The target is a WYL domain-containing protein.

Target sequence: HMAEHISMFSGESDWVEIKTSPKMMTTLVDWFGKKFNIVQEDKDNIVIRVKCNLKAVKYWAIQYGPKVELLKPLELRKEIKMEIDRMWRKYKD

Starting design, a 90-residue minibinder: PEGMSSEEIADRIISLLDEARRTGGSVPLSILYDMALALAKRGALGAIEKVFKFSKIMPYVFLKVFEFNKDEISKENIEEIKKLVEKYKQ

Folding the sequences together gives this model.
Amino acid sequence: HMAEHISMFSGESDWVEIKTSPKMMTTLVDWFGKKFNIVQEDKDNIVIRVKCNLKAVKYWAIQYGPKVELLKPLELRKEIKMEIDRMWRKYKD
Amino acid sequence: PEGMSSEEIADRIISLLDEARRTGGSVPLSILYDMALALAKRGALGAIEKVFKFSKIMPYVFLKVFEFNKDEISKENIEEIKKLVEKYKQ
């Protein structure tokens, strides 16, 4: 549960927006419970809003790789991009 | 869901999701979940199918409803609704 993972991280909590696929709904409920909002649903994608620890959700998003995309806050999205770029550099050869 | 017919519950789910899709508003998952639980308890297969024709997330919401509320929903309803879930999930 994300609340339990948050207890291991200090720092700010804020609203984040996450884009993913409908089949990820079970995973979203497993990690966030019922505490998130559906912001958008289209043919192949959903966007949710959830208030959570920003550092914890950063590692969570990296864990799920391409299955999720953090959209906001833009600063956190940029941090994730930087981490992915560092990871890519370690594996590219 | 108190005082609402199964068809009214289905229309409400669809209306909430349609409004979010069109306007950028949001729907708390807890509301969708509670309405799904009400439909599941009733075994309202027609209403549920109407919802599944509209929404690609709701089949998965029903799966979580079953996981957490199996004591409150008849096994018959769970089995019939799971058939619908398999028909409509991606």

Every statement about binding here rests on computed assessments of predicted structures, with nothing measured.

## Variant 1: R21Y, L29Q

In the starting binder, R21 on helix 1 hydrogen-bonds to the backbone of target E41. Binder L29 on helix 2 rests against target K34 and F36 and forms a backbone hydrogen bond with F36. Together, the replacements are predicted to destabilize the complex greatly, leaving the starting design as the running best.

The tyrosine lies along target I38 through E41 and makes hydrogen bonds there, while the glutamine keeps F36 but loses K34. A polar amide may be a poor substitute for leucine beside an aromatic ring, though either replacement could be responsible.

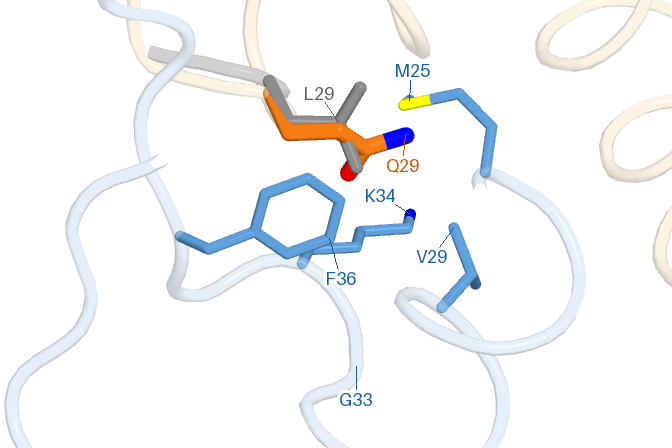
Binder L29Q, with the old side chain gray, the new one orange, and target M25, V29, G33, K34 and F36 blue. Only one of the repeated predictions is pictured each time, with dashes for its possible hydrogen bonds; a bond that most other predictions lack is treated as absent in the text.

## Variant 2: G24L, Y33D, S55E, I57F

Binder G24 has no steady partner, Y33 leans on target K34, and S55 hydrogen-bonds to target E41. Binder I57 sits in a mostly hydrophobic patch of target P22, M25, I38, E41 and I46, with its backbone bonded to E41. This variant is predicted to bind far worse than the running best.

No reliable binding arrangement emerges. The new glutamate might repel target E41, and phenylalanine may be too bulky for the patch.

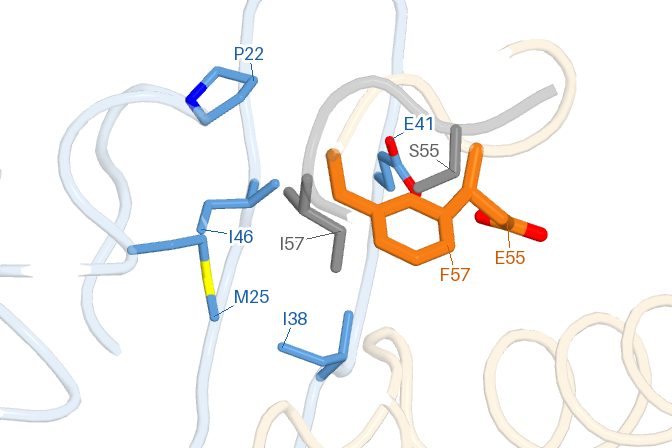
Binder I57F and S55E, overlaid on the earlier design's pose, with target P22, M25, I38, E41 and I46.

## Variant 3: I57L, Q90F

Binder I57 occupies the hydrophobic patch, while the terminal Q90 only grazes target P22 and K43. The prediction is that this pair binds worse.

Leucine keeps the isoleucine's partners, and phenylalanine meets target K23. Binder L29 and V61 gain target M25, but binder R21, K56 and Y60 lose their links to target E41, P22 and T26, respectively. This suggests that the binder settles a little differently, at a net cost.

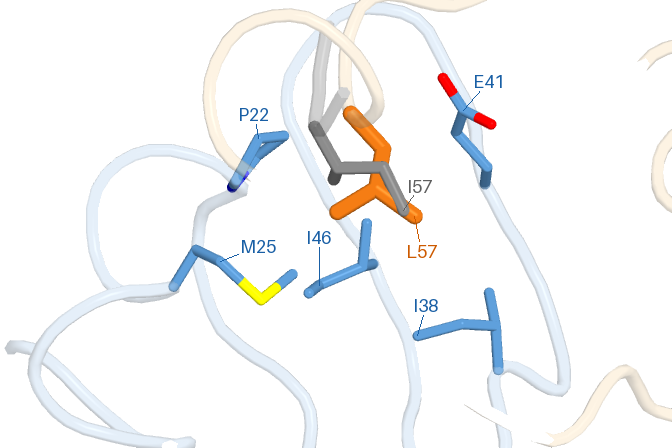
Binder I57L among target P22, M25, I38, E41 and I46.

## Variant 4: P28E, L29K, L32M, Y33H

Binder L29 and Y33 both contact target K34, and L29 also holds F36. Binder P28 brushes target F36 and N37, and binder L32 brushes target I38. Changing all four is predicted to destabilize the complex severely.

The binder can no longer be placed with confidence. A charge at position 29, where leucine covered nonpolar surface, is one plausible cause among several.

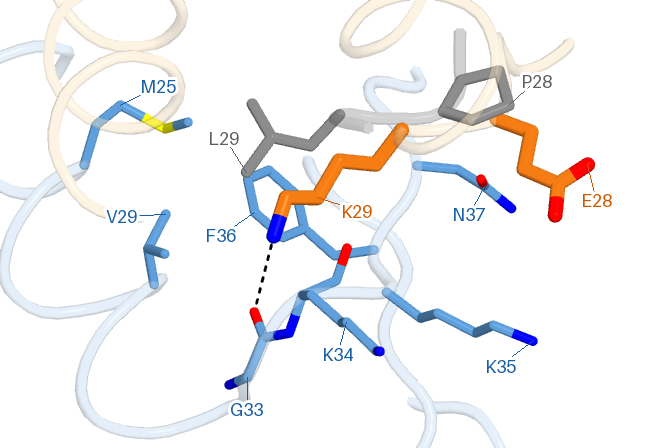
Binder L29K and P28E near target M25, V29 and G33 through N37.

## Variant 5: S26V, L29W

Binder S26, in a loop, touches target V39, and binder L29 sits against target K34 and F36. The resulting design is predicted to bind much worse.

Its position on the target is too uncertain to yield contacts. Both new side chains are hydrophobic, so shape may be the trouble: tryptophan could crowd the backbone pairing with target F36.

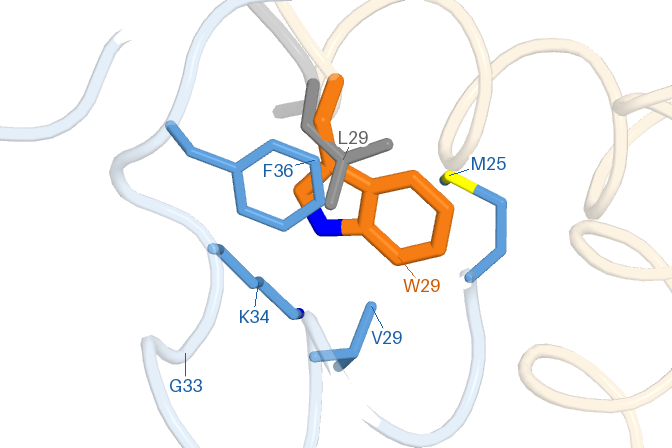
Binder L29W beside target M25, V29, G33, K34 and F36.

## Variant 6: L32F, I57K

Binder L32 only just reaches target I38, whereas binder I57 is seated among I38, M25 and their neighbors. These replacements are predicted to leave the complex far less stable.

There is no dependable model of the new interface. Lysine is the likelier culprit, since burying its charge in a hydrophobic patch would be costly even with target E41 nearby.

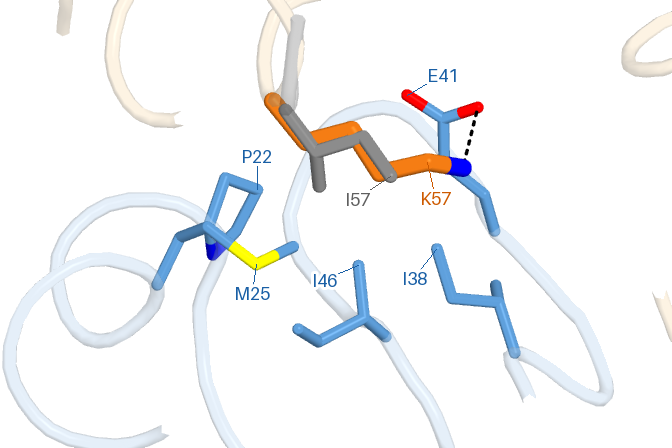
Binder I57K with target P22, M25, I38, E41 and I46.

## Variant 7: S30N, Y33D, I57L, Y60P

Binder Y33 contacts target K34, which binder S30 merely skims. On helix 4, I57 fills the hydrophobic patch and Y60 lies across target P22, K23, M25 and T26. Far worse binding is predicted for this set.

The binder finds no convincing placement. Proline removes a broad aromatic surface and may distort helix 4, although the other replacements could contribute.

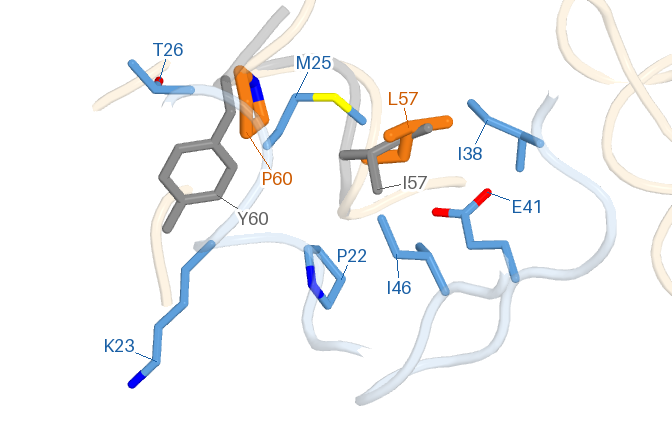
Binder I57L and Y60P facing target P22, K23, M25, T26, I38, E41 and I46.

## Variant 8: G24F, L29M, L32F, K64E

Binder G24 has no regular contact, L29 meets target K34 and F36, and L32 grazes target I38. Binder K64 rests on target T26 and V29 and forms a salt bridge with D30. The combination is predicted to destabilize the complex strongly.

Binder M29 adds target M25, F32 presses on target I38, and F24 skims target V39, while binder K56, I57 and Y60 lose some contact. Binder E64 hydrogen-bonds to target T26 but puts negative charge beside D30. Trading attraction for repulsion probably helps outweigh the added packing.

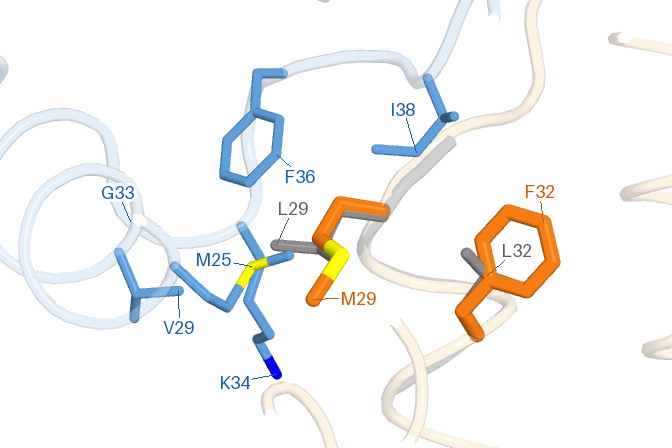
Binder L29M and L32F with target M25, V29, G33, K34, F36 and I38.

## Variant 9: S55T, I57V

Binder S55 hydrogen-bonds to target E41, as does the backbone of I57 in the hydrophobic patch. This variant is predicted to bind about as well as the running best, and it is not carried forward.

Threonine preserves the serine's bond, while valine retains only target M25 and I46. Binder K56 gains a hydrogen bond to the backbone of target K43, and binder R21 loses its bond to E41. Keeping a hydroxyl at 55 and an aliphatic group at 57 may explain the tolerance.

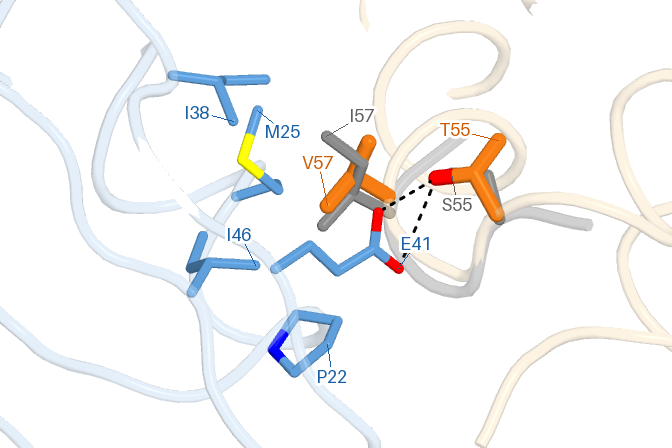
Binder I57V and S55T alongside target P22, M25, I38, E41 and I46.

## Variant 10: L32E, S55E, Y60F, K64S

Binder L32 lies near target I38, and S55 bonds to target E41. Binder Y60 and K64 follow the target helix from P22 to D30. The complex is predicted to be greatly destabilized.

No trustworthy contacts can be read. Serine cannot replace the salt bridge to target D30, and glutamate at 55 would face the acidic E41, so electrostatics is a reasonable suspect.

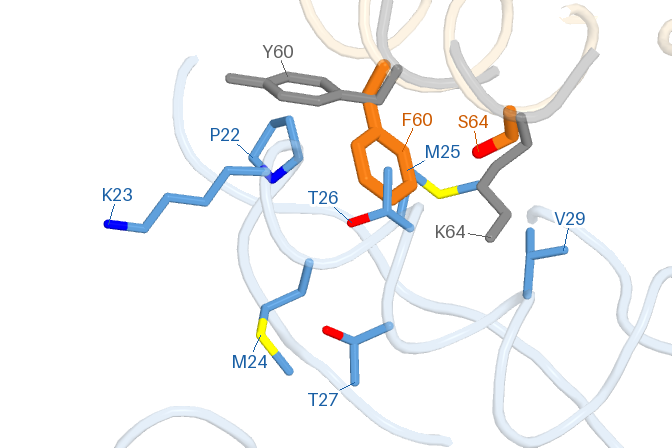
Binder Y60F and K64S, superimposed on the earlier design's pose, with target P22 through T27 and V29.

## Variant 11: L17V, Y33Q

Binder L17 on helix 1 makes only glancing contact with target I38 and E41, while Y33 lies against target K34. With both replaced, the binder is predicted to bind much worse.

Its docking becomes uncertain. Glutamine may lack the flat surface that suits the hydrocarbon stem of a lysine, and valine could also unsettle helix 1.

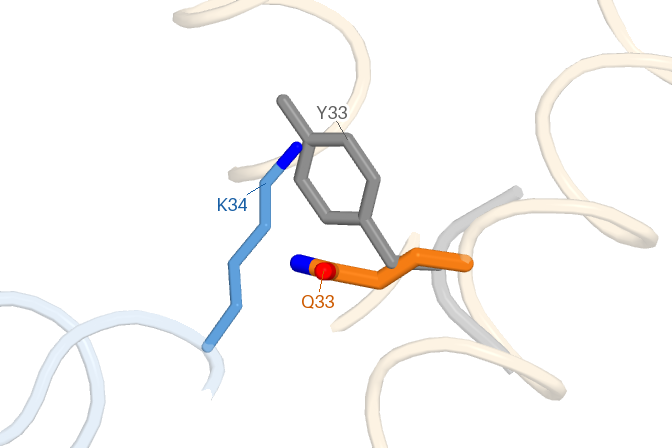
Binder Y33Q next to target K34.

## Variant 12: L29K, K56L

Binder L29 engages target K34 and F36. Binder K56 touches target P22 and K43 and bonds through its backbone to E41. This pair is predicted to destabilize the complex sharply.

The prediction settles on no clear arrangement. As in variant 4, lysine at 29 would sit near target K34, suggesting repulsion, but neither variant isolates it.

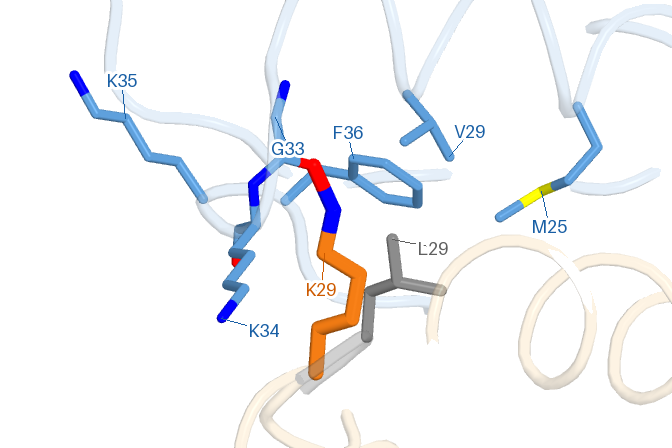
Binder L29K near target M25, V29 and G33 through F36.

## Variant 13: A20I, G25I, P28I, F68L

All four binder residues are peripheral: A20 and G25 brush target I38 and V39, P28 target F36 and N37, and F68 target V29. Predicted binding is far worse.

Binder I20 reaches target I38, V39 and Q40, and I28 meets target K35 and N37, but I25 and L68 have no steady partners. Despite other gains, including a salt bridge from binder R21 to target E41, the earlier hydrogen bonds from binder R21, S55 and K56 to E41 disappear. The extra bulk may shift the binder off that network.

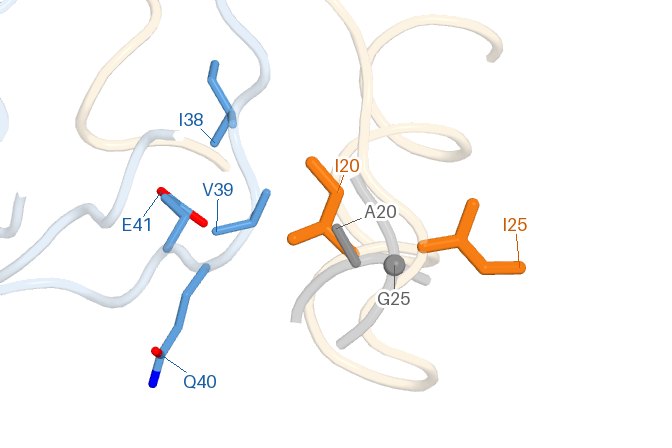
Binder A20I and G25I along target I38, V39, Q40 and E41.

## Variant 14: S26K, L32A

Binder S26 contacts target V39, and L32 lightly touches target I38. The two replacements are predicted to destabilize the complex.

The lysine ends up near the like-charged target R49, and the alanine has no steady contact. Binder V61 gains target M25, but I57 loses its backbone bond to target E41. Repulsion and reduced hydrophobic bulk are both plausible costs.

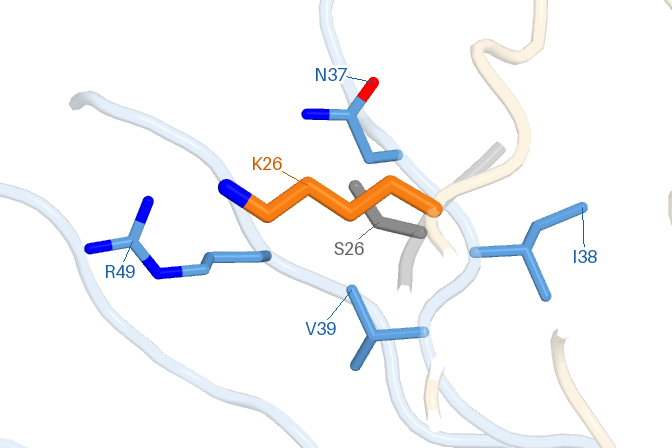
Binder S26K with target N37, I38, V39 and R49.

## Variant 15: Y33N, K64R

Binder Y33 rests on target K34, and K64 reaches over target T26 and V29 to pair with D30. This design is predicted to bind far worse than the running best.

It has no well-defined placement. Since arginine preserves the positive charge, losing the ring at 33 seems the likelier cause, in line with variant 11.

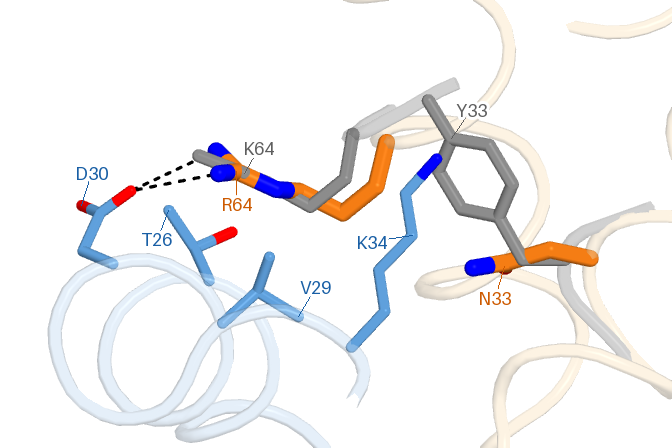
Binder K64R and Y33N opposite target T26, V29, D30 and K34.

## Variant 16: R21K, Y33M, I57D, F68W

Binder R21 bonds to target E41, Y33 contacts target K34, I57 fills the hydrophobic patch, and F68 grazes target V29. A large destabilization of the complex is predicted.

The modelled interface is unreliable. Aspartate at 57 looks especially ill suited, bringing charge into nonpolar surroundings next to the acidic target E41.

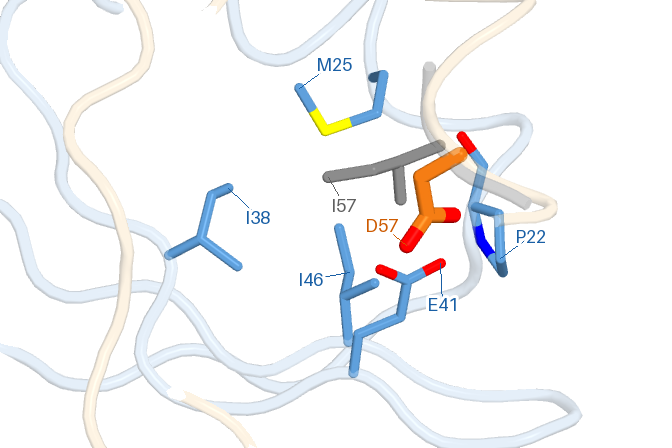
Binder I57D, placed on the earlier design's pose, among target P22, M25, I38, E41 and I46.

## Variant 17: Y33W, I57M

Binder Y33 contacts target K34, and I57 sits among target P22, M25, I38, E41 and I46. This pair is predicted to stabilize the complex, and both replacements are carried forward in the new running best.

Tryptophan keeps target K34 and extends to V29. Methionine retains all the isoleucine's contacts, and binder V61 now meets target M25. A wider ring and a flexible hydrophobic chain probably cover the nonpolar surface more fully, though their contributions cannot be separated.

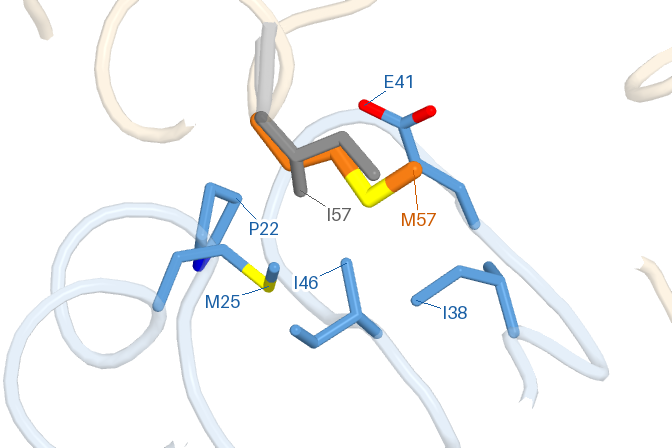
Binder I57M surrounded by target P22, M25, I38, E41 and I46.

## Variant 18: D11N, A20V, P28A, K56A

In the running best, binder D11 has no steady partner, A20 skims target V39, and P28 skims target F36 and N37. Binder K56 touches target P22 and K43, with a backbone bond to E41. The variant is predicted to bind better and becomes the running best, with all four replacements kept.

Valine settles against target V39 and Q40, and binder R21 adds a salt bridge with target E41. Binder A56 still touches P22 and K43, although its backbone and that of M57 release E41. Contacts at binder 11 and 28 are unchanged. Modest bulk at 20 and less positive charge beside target K43 may both help.

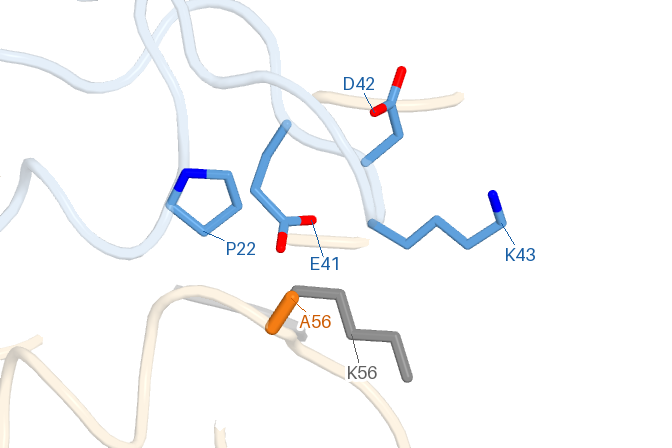
Binder K56A with target P22, E41, D42 and K43.

## Variant 19: L17N, R21N, Y60E, K64M

Binder L17 grazes target E41, which R21 holds through a hydrogen bond and a salt bridge. Binder Y60 covers target P22, K23, M25 and T26, and K64 pairs with target D30. Against the running best, this set is predicted to bind far worse.

No credible bound arrangement remains. Removing the charges that paired with target E41 and D30, along with the ring at 60, probably strips away too much of the interface.

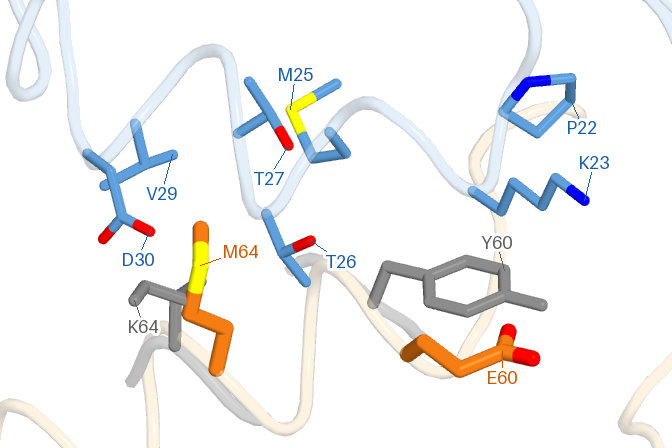
Binder K64M and Y60E, overlaid on the earlier design's pose, with target P22, K23, M25, T26, T27, V29 and D30.

## What the predictions favor

The overall best is variant 18, carrying D11N, A20V, P28A, Y33W, K56A and I57M. It is predicted to bind far better than the starting design, with a confidently modelled interface.

Final sequence: PEGMSSEEIANRIISLLDEVRRTGGSVALSILWDMALALAKRGALGAIEKVFKFSAMMPYVFLKVFEFNKDEISKENIEEIKKLVEKYKQ

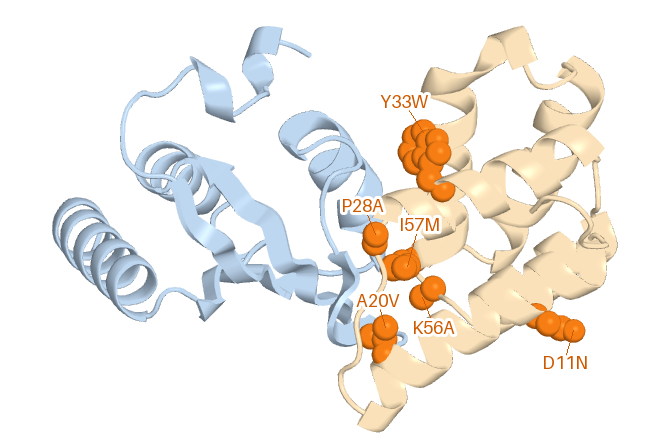
The whole final complex, with the target pale blue, the binder pale orange and side chains that differ from the start as orange spheres.

The predictions favor hydrophobic coverage of target P22, M25, V29, F36, I38 and I46. Binder position 57 suits a medium nonpolar side chain, with methionine in the best design and valine tolerated alongside S55T. Leucine at 29, tryptophan at 33, tyrosine at 60 and valine at 61 extend that surface, while valine at 20 meets target V39 and Q40. Backbone hydrogen bonds from binder V27 and L29 to target I38 and F36 align the binder along the target strand.

Around this core, the favored design pairs binder R21 and a hydroxyl at 55 with target E41, pairs binder K64 with target D30, and puts a small neutral residue at 56 beside target K43.

The predictions argue against charge or an aromatic ring at binder 57, polar or oversized residues at 29, loss of the large rings at 33 and 60, acids at 55 or 64, and lysine at 26. Every variant combines replacements, so these preferences remain inferences, and added contacts alone do not ensure better predicted binding.